# Side-chain swaps in a minibinder for a pneumococcal capsule protein

A phenylalanine in the N-terminal helical stretch of the target stands out at this site, its ring lying among aliphatic side chains, lysines and arginines. The target is a putative capsular polysaccharide biosynthesis protein from Streptococcus pneumoniae, and the binder has 91 residues. All structures and effects on binding described here are computed, and none has been tested by experiment.

Target sequence: MFIQKIKKIIRVFLRKSLVKDYRQRIQNKEFTLITSNCVGGLISHDLGLQFRSPTINMYIEAADFIQFCSHLERYLKEDLSFIEVNQDGHFVALCGDIKIYIVHYNSFEEFAKKWSERAKRVDFDQLYLMMSERDGCRYEDIVKFDTLPYKNKVIFTSKEMPEIQSAFYIPGIETKNNQKHKVKSVTTYLNSFTGKRYIDLFDFVEFLNTGRKQLSKYEK

Starting binder: SEAKELVDELIEKVENGEITDSDQIEDAARRLLYVLMKEDGDDDDDDDFFFEFDFFGGDGDDDGGDDIYDFLTPEILKKILKQLREEMDAQ

Backbone model:
Amino acid sequence: MFIQKIKKIIRVFLRKSLVKDYRQRIQNKEFTLITSNCVGGLISHDLGLQFRSPTINMYIEAADFIQFCSHLERYLKEDLSFIEVNQDGHFVALCGDIKIYIVHYNSFEEFAKKWSERAKRVDFDQLYLMMSERDGCRYEDIVKFDTLPYKNKVIFTSKEMPEIQSAFYIPGIETKNNQKHKVKSVTTYLNSFTGKRYIDLFDFVEFLNTGRKQLSKYEK
Amino acid sequence: SEAKELVDELIEKVENGEITDSDQIEDAARRLLYVLMKEDGDDDDDDDFFFEFDFFGGDGDDDGGDDIYDFLTPEILKKILKQLREEMDAQ
Repeated sequence: MFIQKIKKIIRVFLRKSLVKDYRQRIQNKEFTLITSNCVGGLISHDLGLQFRSPTINMYIEAADFIQFCSHLERYLKEDLSFIEVNQDGHFVALCGDIKIYIVHYNSFEEFAKKWSERAKRVDFDQLYLMMSERDGCRYEDIVKFDTLPYKNKVIFTSKEMPEIQSAFYIPGIETKNNQKHKVKSVTTYLNSFTGKRYIDLFDFVEFLNTGRKQLSKYEK
Repeated sequence: SEAKELVDELIEKVENGEITDSDQIEDAARRLLYVLMKEDGDDDDDDDFFFEFDFFGGDGDDDGGDDIYDFLTPEILKKILKQLREEMDAQ
């Protein structure tokens, strides 16, 4: 419907005020943000920064993402190979034994070229990890993520998990589909009038500056 | 309807010079979004909005900065409002 398209256009425009604030507040511009989905690309783009990570416009299932992060240096040296186009129209690639679901690229070859170029930009002294409770994520996967030997990591969860040090609860991402637990992407727009997405509830600028996990000030 | 009234008000304000700077455009956009969300009735959309709007410009060497997000001028806003009014009248 045309009205829904107009709402989306307005939300994109309204995001400019958030972006301006984020760019004023960011101090660490040298970060490498490794993410299980498109949120890392969104954050780097909002900050006006070059992508310093290959995890851009793609997603990786939870167990595979944990495996990827467990052996990051090794996987970043792997050549990608094409498997198929899945039923959602996404190109699917292998990075060793890890599946990567490719989004917003015109071809596997374009993705593989960008992956290689961006993998060379990774700074292992500036690693920040973001995962979401999505794409096959079980509680056991959350525990495994929490035990990964990285100091700056966060997993966005649909419930409070005080026993999980890396967990950050995002209210509202659990859906009402009671037949199956389903968790929204943090890139989804809130029902807000400021162009906010769920990721904006998390103070990712503070996380990138200091490693601190906290609610955004805008919730006050 | 409240949406038709607001759209007519905003068109008039653009035409008479009351909406010219960025803060005024932003205020108009917020008011419009609020009214459209009230009338649409479906705020809990689990579809991936990310795929419908390309935020990434390719290789990361051409970071767009504010240009991607700061695209509304009074002229563009007026065009959007007039098109929206026409769609409302066609319903």

That phenylalanine is the target's Phe13. The binder meets it through helix 2 and the loop after helix 3. Each mutant is made from the working design, the best so far, and compared with it.

## Leu36 to Tyr, Asp44 to Trp, Asp61 to Ser, Phe71 to Met

The mutant combining Leu36 to Tyr, Asp44 to Trp, Asp61 to Ser and Phe71 to Met shows poorer predicted binding, and its pose shifts. In helix 2, Tyr36 trades the target's Lys7 for Ile3. The loop aspartates give up salt bridges to the target's Lys184 and Arg121, although Ser61 hydrogen-bonds to the backbone of its Gly48. Met71 loses the ring's hydrophobic contact with the target's Ile9, Val12 and Phe13. Any of these losses could contribute.

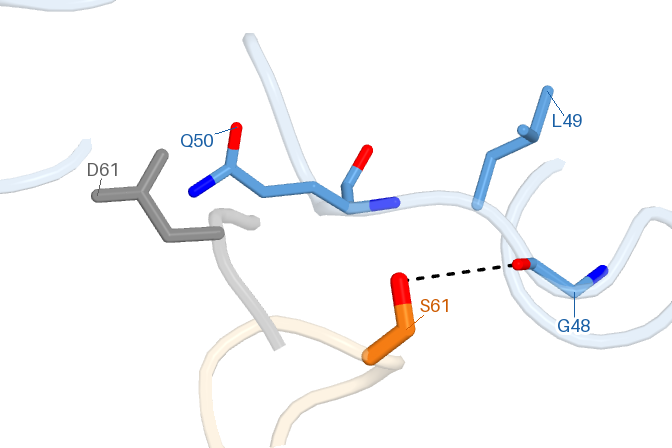
Asp61 to Ser near the target's Gly48, Leu49 and Gln50, with the old binder overlaid on the new pose, the old side chain gray, the new one orange and target residues blue. Only one of the repeated predictions is pictured each time, with dashes for its possible hydrogen bonds; the discussion ignores those that don't recur across predictions.

## Phe49 to Ile

For the Phe49 to Ile mutant, predicted binding stays about the same. The helix 3 ring has no stable target partner, and isoleucine only grazes the target's His104 and Thr187, so little seems to be at stake. Phe49 stays.

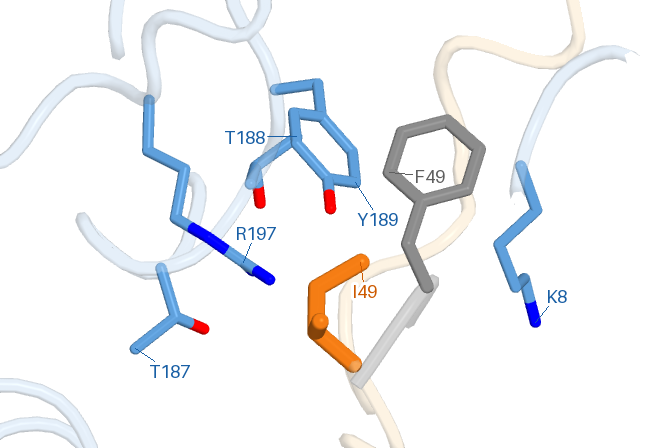
Phe49 to Ile with the target's Lys8, Thr187, Tyr189 and Arg197.

## Ala29 to Leu, Asp40 to Glu, Phe50 to Met, Glu52 to Trp

With Ala29 to Leu, Asp40 to Glu, Phe50 to Met and Glu52 to Trp present, the binder's hold is expected to loosen. In helix 2, Leu29 moves from the target's Phe13 to Ile10, and Glu40 touches its Ile3 instead of pairing with Lys7. In helix 3, Met50 loses contact with the target's Cys38 and Leu42 and a backbone hydrogen bond to His104. Trp52 reaches the target's His45, apparently too small a gain to compensate.

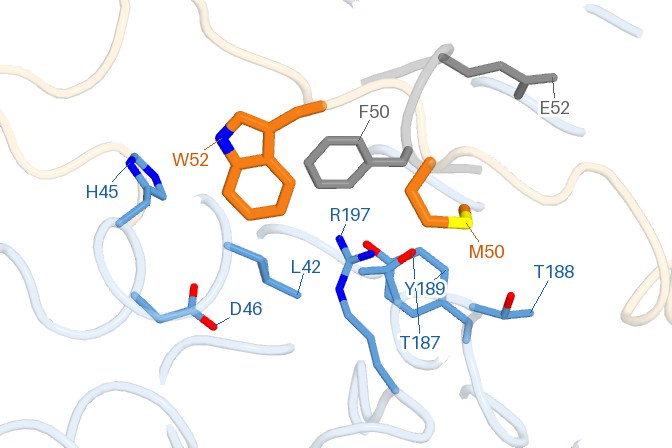
Phe50 to Met and Glu52 to Trp with the target's Leu42, His45, Asp46 and Tyr189.

## Gln83 to His

Modeled binding after Gln83 to His is essentially the same. Both side chains rest against the target's Phe2 from helix 4, suggesting that either polar group can cover this ring. The swap is not kept.

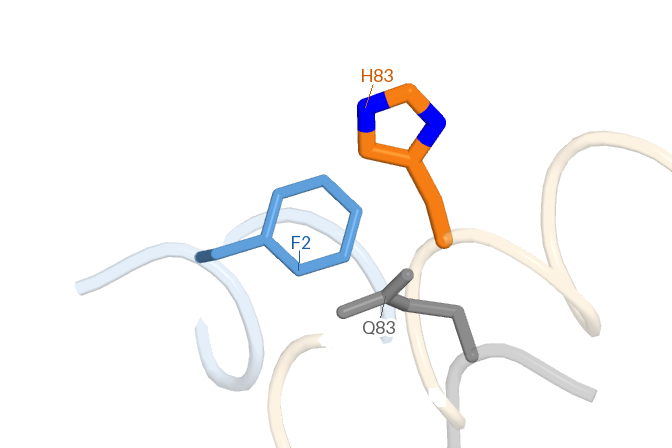
Gln83 to His beside the target's Phe2.

## Asp43 to Asn

The Asp43 to Asn mutant shows practically unchanged predicted binding. This loop aspartate makes no lasting target contact, and asparagine merely brushes the target's Gln4 and Arg11. The charge seems dispensable, but removing it brings no advantage and Asp43 remains.

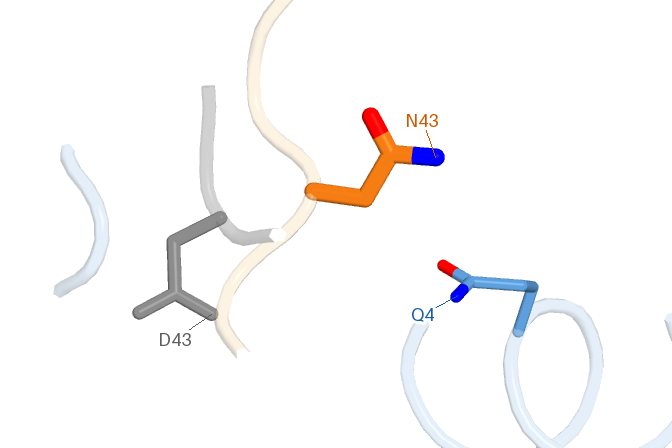
Asp43 to Asn near the target's Gln4, with the old binder overlaid on the new pose.

## Met37 to Val

For the Met37 to Val mutant, predicted binding improves. Methionine in helix 2 lies against the target's Asn191 and Phe193, whereas valine meets Ser192 and Phe193. A short, branched side chain may fit this target loop more snugly, even though the binder's Arg30 loses its hydrogen bond to the Phe193 backbone. Val37 enters the working design.

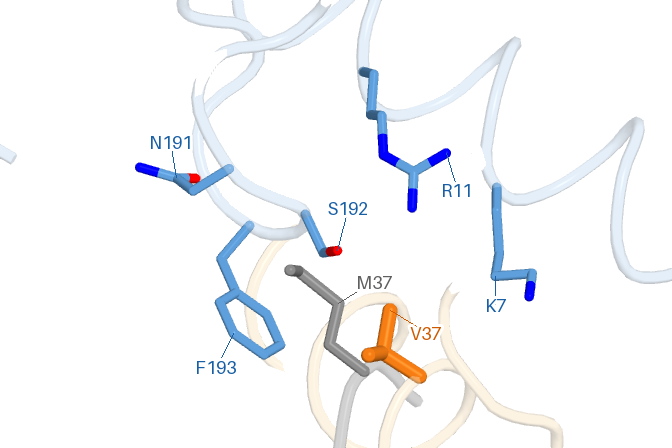
Met37 to Val with the target's Asn191, Ser192 and Phe193.

## Asp42 to Ile, Phe51 to Gln, Tyr69 to Trp, Phe71 to Leu

Once Asp42 to Ile, Phe51 to Gln, Tyr69 to Trp and Phe71 to Leu are made, the modeled hold loosens. Ile42 cannot form the aspartate's salt bridge to the target's Arg11 or its hydrogen bond to Ser192. Binder position 51 only skims the target's His104 in either form. Trp69 keeps much of the tyrosine's contact but replaces a hydrogen bond to the target's Asp46 with one to the Val12 backbone. Leu71 disengages from the target's Ile9, Val12 and Phe13. The individual costs cannot be separated.

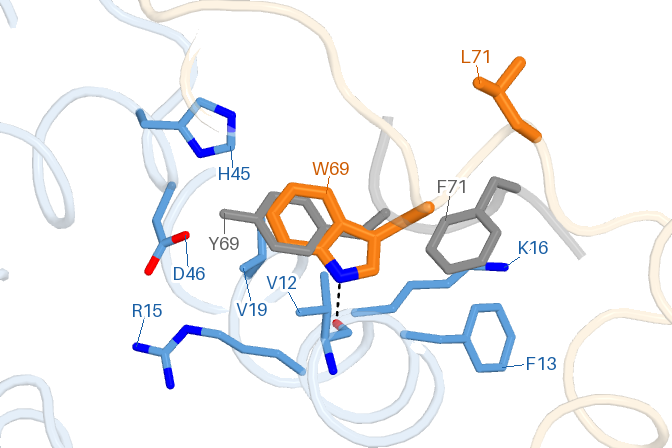
Tyr69 to Trp and Phe71 to Leu with the target's Val12, Phe13, His45 and Asp46.

## Leu84 to Tyr

Predicted binding after Leu84 to Tyr is weaker. In helix 4, tyrosine retains the leucine's contacts with the target's Phe2 and Ile3 and adds Ile6, while the binder's Val37 parts from the target's Ser192. The contacts give no clear explanation, though the larger ring may disturb how the binder sits.

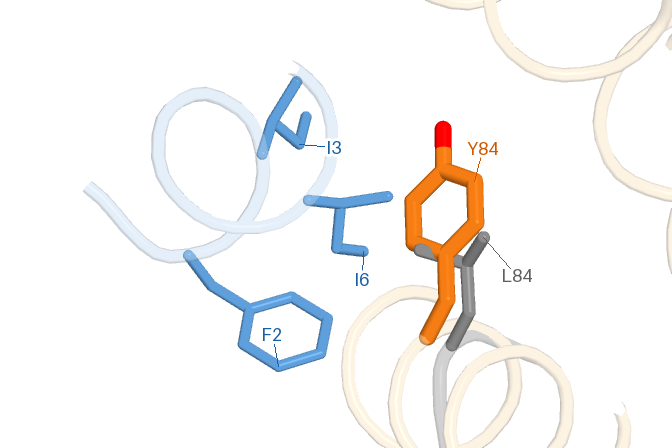
Leu84 to Tyr with the target's Phe2, Ile3 and Ile6, the old binder overlaid on the new pose.

## Leu33 to Asp

The Leu33 to Asp mutant shows much poorer predicted binding. From helix 2, leucine bridges the target's Lys7, Ile10, Arg11 and Phe193. Aspartate forms a salt bridge with Arg11 and still touches Phe193, but leaves Lys7 and Ile10. Despite the basic neighbors, this spot probably needs a nonpolar side chain, because a partly buried carboxylate is costly to strip of water.

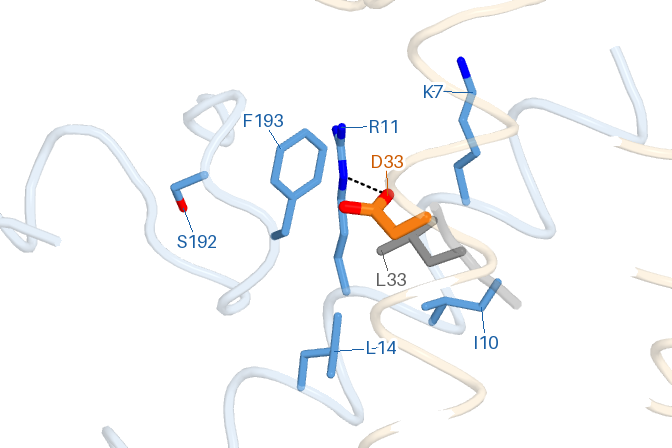
Leu33 to Asp among the target's Lys7, Ile10, Arg11 and Phe193.

## Glu26 to Gln

For the Glu26 to Gln mutant, computed binding deteriorates. This helix 2 position still touches the target's Phe13 but loses a salt bridge to Lys16 and a hydrogen bond to Ser17. The binder's Asp70 pairs with that lysine instead, evidently without making up the loss. Since the two side chains are similar in size, the charge is the likely difference.

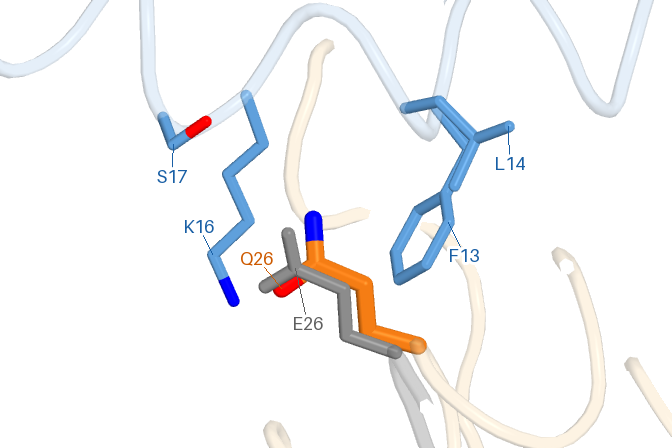
Glu26 to Gln with the target's Phe13, Leu14, Lys16 and Ser17.

## Ile68 to Met

With Ile68 to Met in place, the hold is predicted to tighten. Isoleucine in this loop leans on the target's His45, while methionine only grazes Arg23, so the side chain's own contacts do not explain the gain. The benefit may be indirect: the binder's Asp67 now hydrogen-bonds to the target's His45 and, through a backbone bond, to Arg23, and the binder's Asp45 pairs with the target's Lys8. Met68 joins Val37 in the working design.

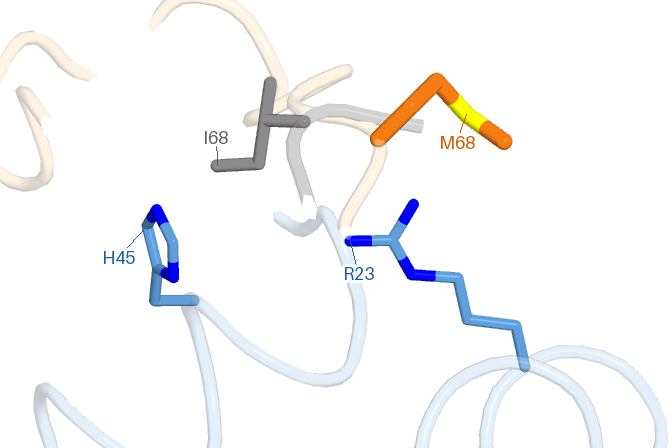
Ile68 to Met near the target's Arg23 and His45.

## Phe50 to Asn, Asp62 to Trp, Gly64 to His, Glu87 to Phe

Modeled binding after Phe50 to Asn, Asp62 to Trp, Gly64 to His and Glu87 to Phe is weaker. Asn50 keeps only a trace of the ring's contact with the target's His104, and Trp62 stays marginal, like the aspartate before it. His64 reaches the target's Gly48, and Phe87 adds its Ile3 to Phe2. These gains may be outweighed by the missing ring and the loss of the new polar links from the binder's Asp45 and Asp67.

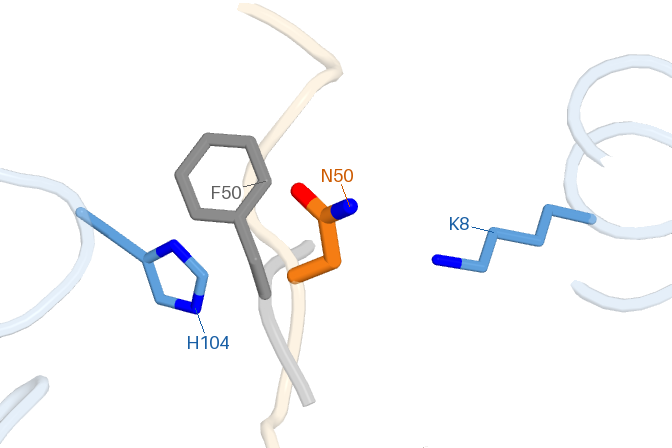
Phe50 to Asn with the target's Lys8 and His104.

## Leu36 to His, Gly58 to Glu, Asp62 to Glu, Glu87 to Lys

The mutant carrying Leu36 to His, Gly58 to Glu, Asp62 to Glu and Glu87 to Lys shows far poorer predicted binding. It cannot be placed reliably on the target, so its contacts are unknown. Beforehand, Leu36 covers the target's Ile3 and Lys7, Glu87 touches its Phe2, and the two loop positions contribute little. A polar ring replacing leucine, or added positive charge near a basic helix, could be responsible.

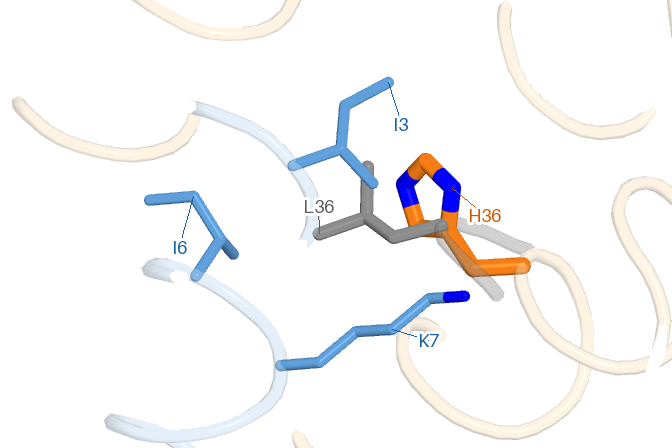
Leu36 to His with the target's Ile3, Ile6 and Lys7.

## Ile25 to Leu

For the Ile25 to Leu mutant, predicted binding declines. Both isomers touch the target's Phe13 from helix 2, so the local contact offers no explanation. The binder's Asp45 and Asp67 lose their polar links, and its Asp61 gains a salt bridge to the target's Lys114 but approaches the like-charged Glu117. The altered branching may slightly reseat the binder.

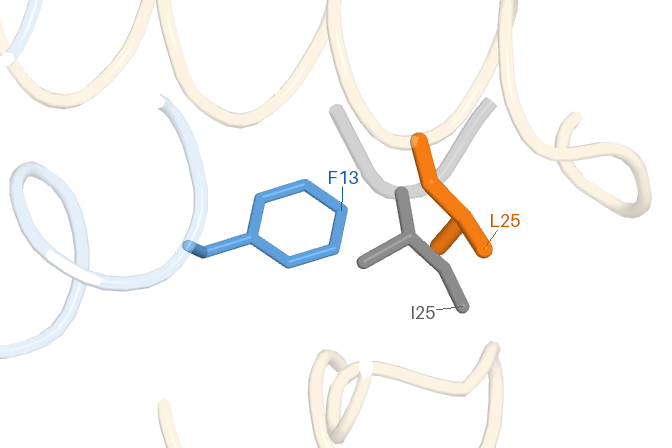
Ile25 to Leu against the target's Phe13.

## Val37 to Leu

With Val37 to Leu, the binder's hold is expected to loosen sharply. Valine sits firmly against the target's Ser192 and Phe193, whereas leucine makes only glancing contact with Lys7, Arg11, Asn191 and Phe193. The binder's Asp42 also loses its hydrogen bond to the target's Ser192. Together with the methionine result, this suggests that the space suits a compact side chain better than a longer one.

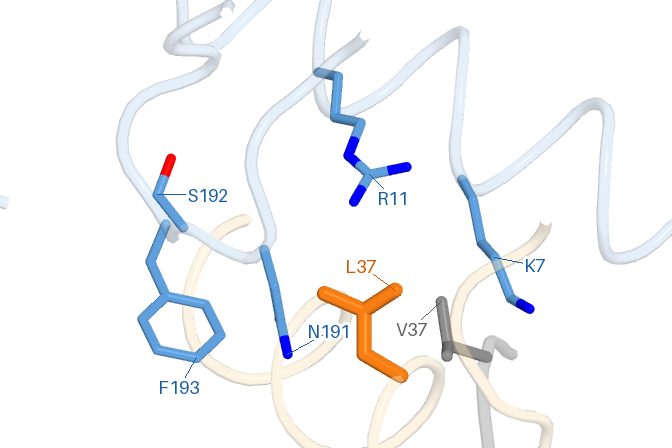
Val37 to Leu with the target's Lys7, Arg11, Ser192 and Phe193.

## Asp43 to Thr, Tyr69 to Val, Phe71 to Val, Gln91 to Trp

Predicted binding after Asp43 to Thr, Tyr69 to Val, Phe71 to Val and Gln91 to Trp is much weaker. Tyr69 spans the target's Val12, Arg15, Lys16 and Val19 and hydrogen-bonds to its His45 and Asp46, but valine retains only Val12. Val71 has no lasting partner, and Thr43 loses a backbone hydrogen bond to the target's Gln4. The terminal Trp91 gains the target's Ile3. Removing both rings is the likeliest cause, though it is not isolated.

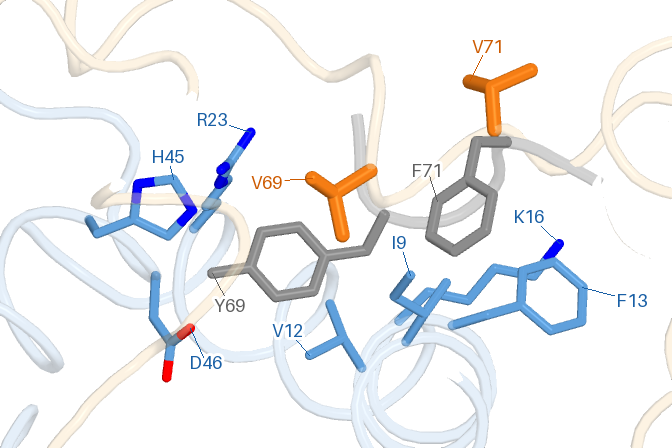
Tyr69 to Val and Phe71 to Val with the target's Val12, Phe13, His45 and Asp46.

## Asp44 to Pro, Phe55 to Ile, Gly58 to Phe, Glu87 to Gln

The mutant with Asp44 to Pro, Phe55 to Ile, Gly58 to Phe and Glu87 to Gln shows better predicted binding. Two previously idle positions engage: Ile55 in helix 3 meets the target's Val12, and Phe58 in the following loop meets the target's Phe51. Pro44 gives up only faint contacts, and Gln87 stays on the target's Phe2. Added hydrophobic contact plausibly helps, but no single swap can be credited. All four are kept.

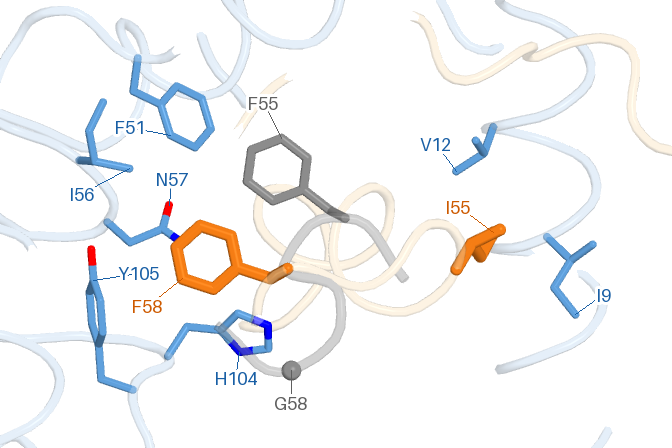
Phe55 to Ile and Gly58 to Phe with the target's Ile9, Val12 and Phe51, the old binder overlaid on the new pose.

## The resulting design and the target's preferences

The best design overall carries Val37, Pro44, Ile55, Phe58, Met68 and Gln87. It is predicted to bind far better than the starting binder, with a confidently modeled interface.

Final binder: SEAKELVDELIEKVENGEITDSDQIEDAARRLLYVLVKEDGDDPDDDDFFFEFDIFGFDGDDDGGDDMYDFLTPEILKKILKQLREQMDAQ

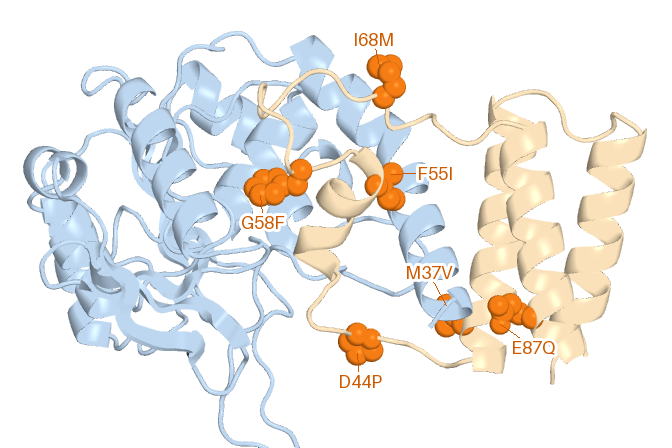
The final complex, with the target pale blue, the binder pale orange and side chains that differ from the start as orange spheres.

The predictions favor well-fitted nonpolar side chains along the target's N-terminal helix and Phe193 loop. Single swaps support the binder's Ile25 at the target's Phe13, Leu33 between Ile10 and Phe193, compact Val37 at Ser192, and Leu84 at Phe2 and Ile3. They also favor an acid at binder position 26, facing the target's Lys16, and methionine over isoleucine at 68.

Combined swaps suggest, less firmly, keeping the binder's Leu36 and aromatic Phe50, Tyr69 and Phe71, and placing hydrophobic groups at 55 and 58. Binder positions 43, 49 and 83 tolerate the conservative changes tried. The models argue against a carboxylate at 33, a longer side chain at 37, a bulky ring at 84, and removing the charge at 26.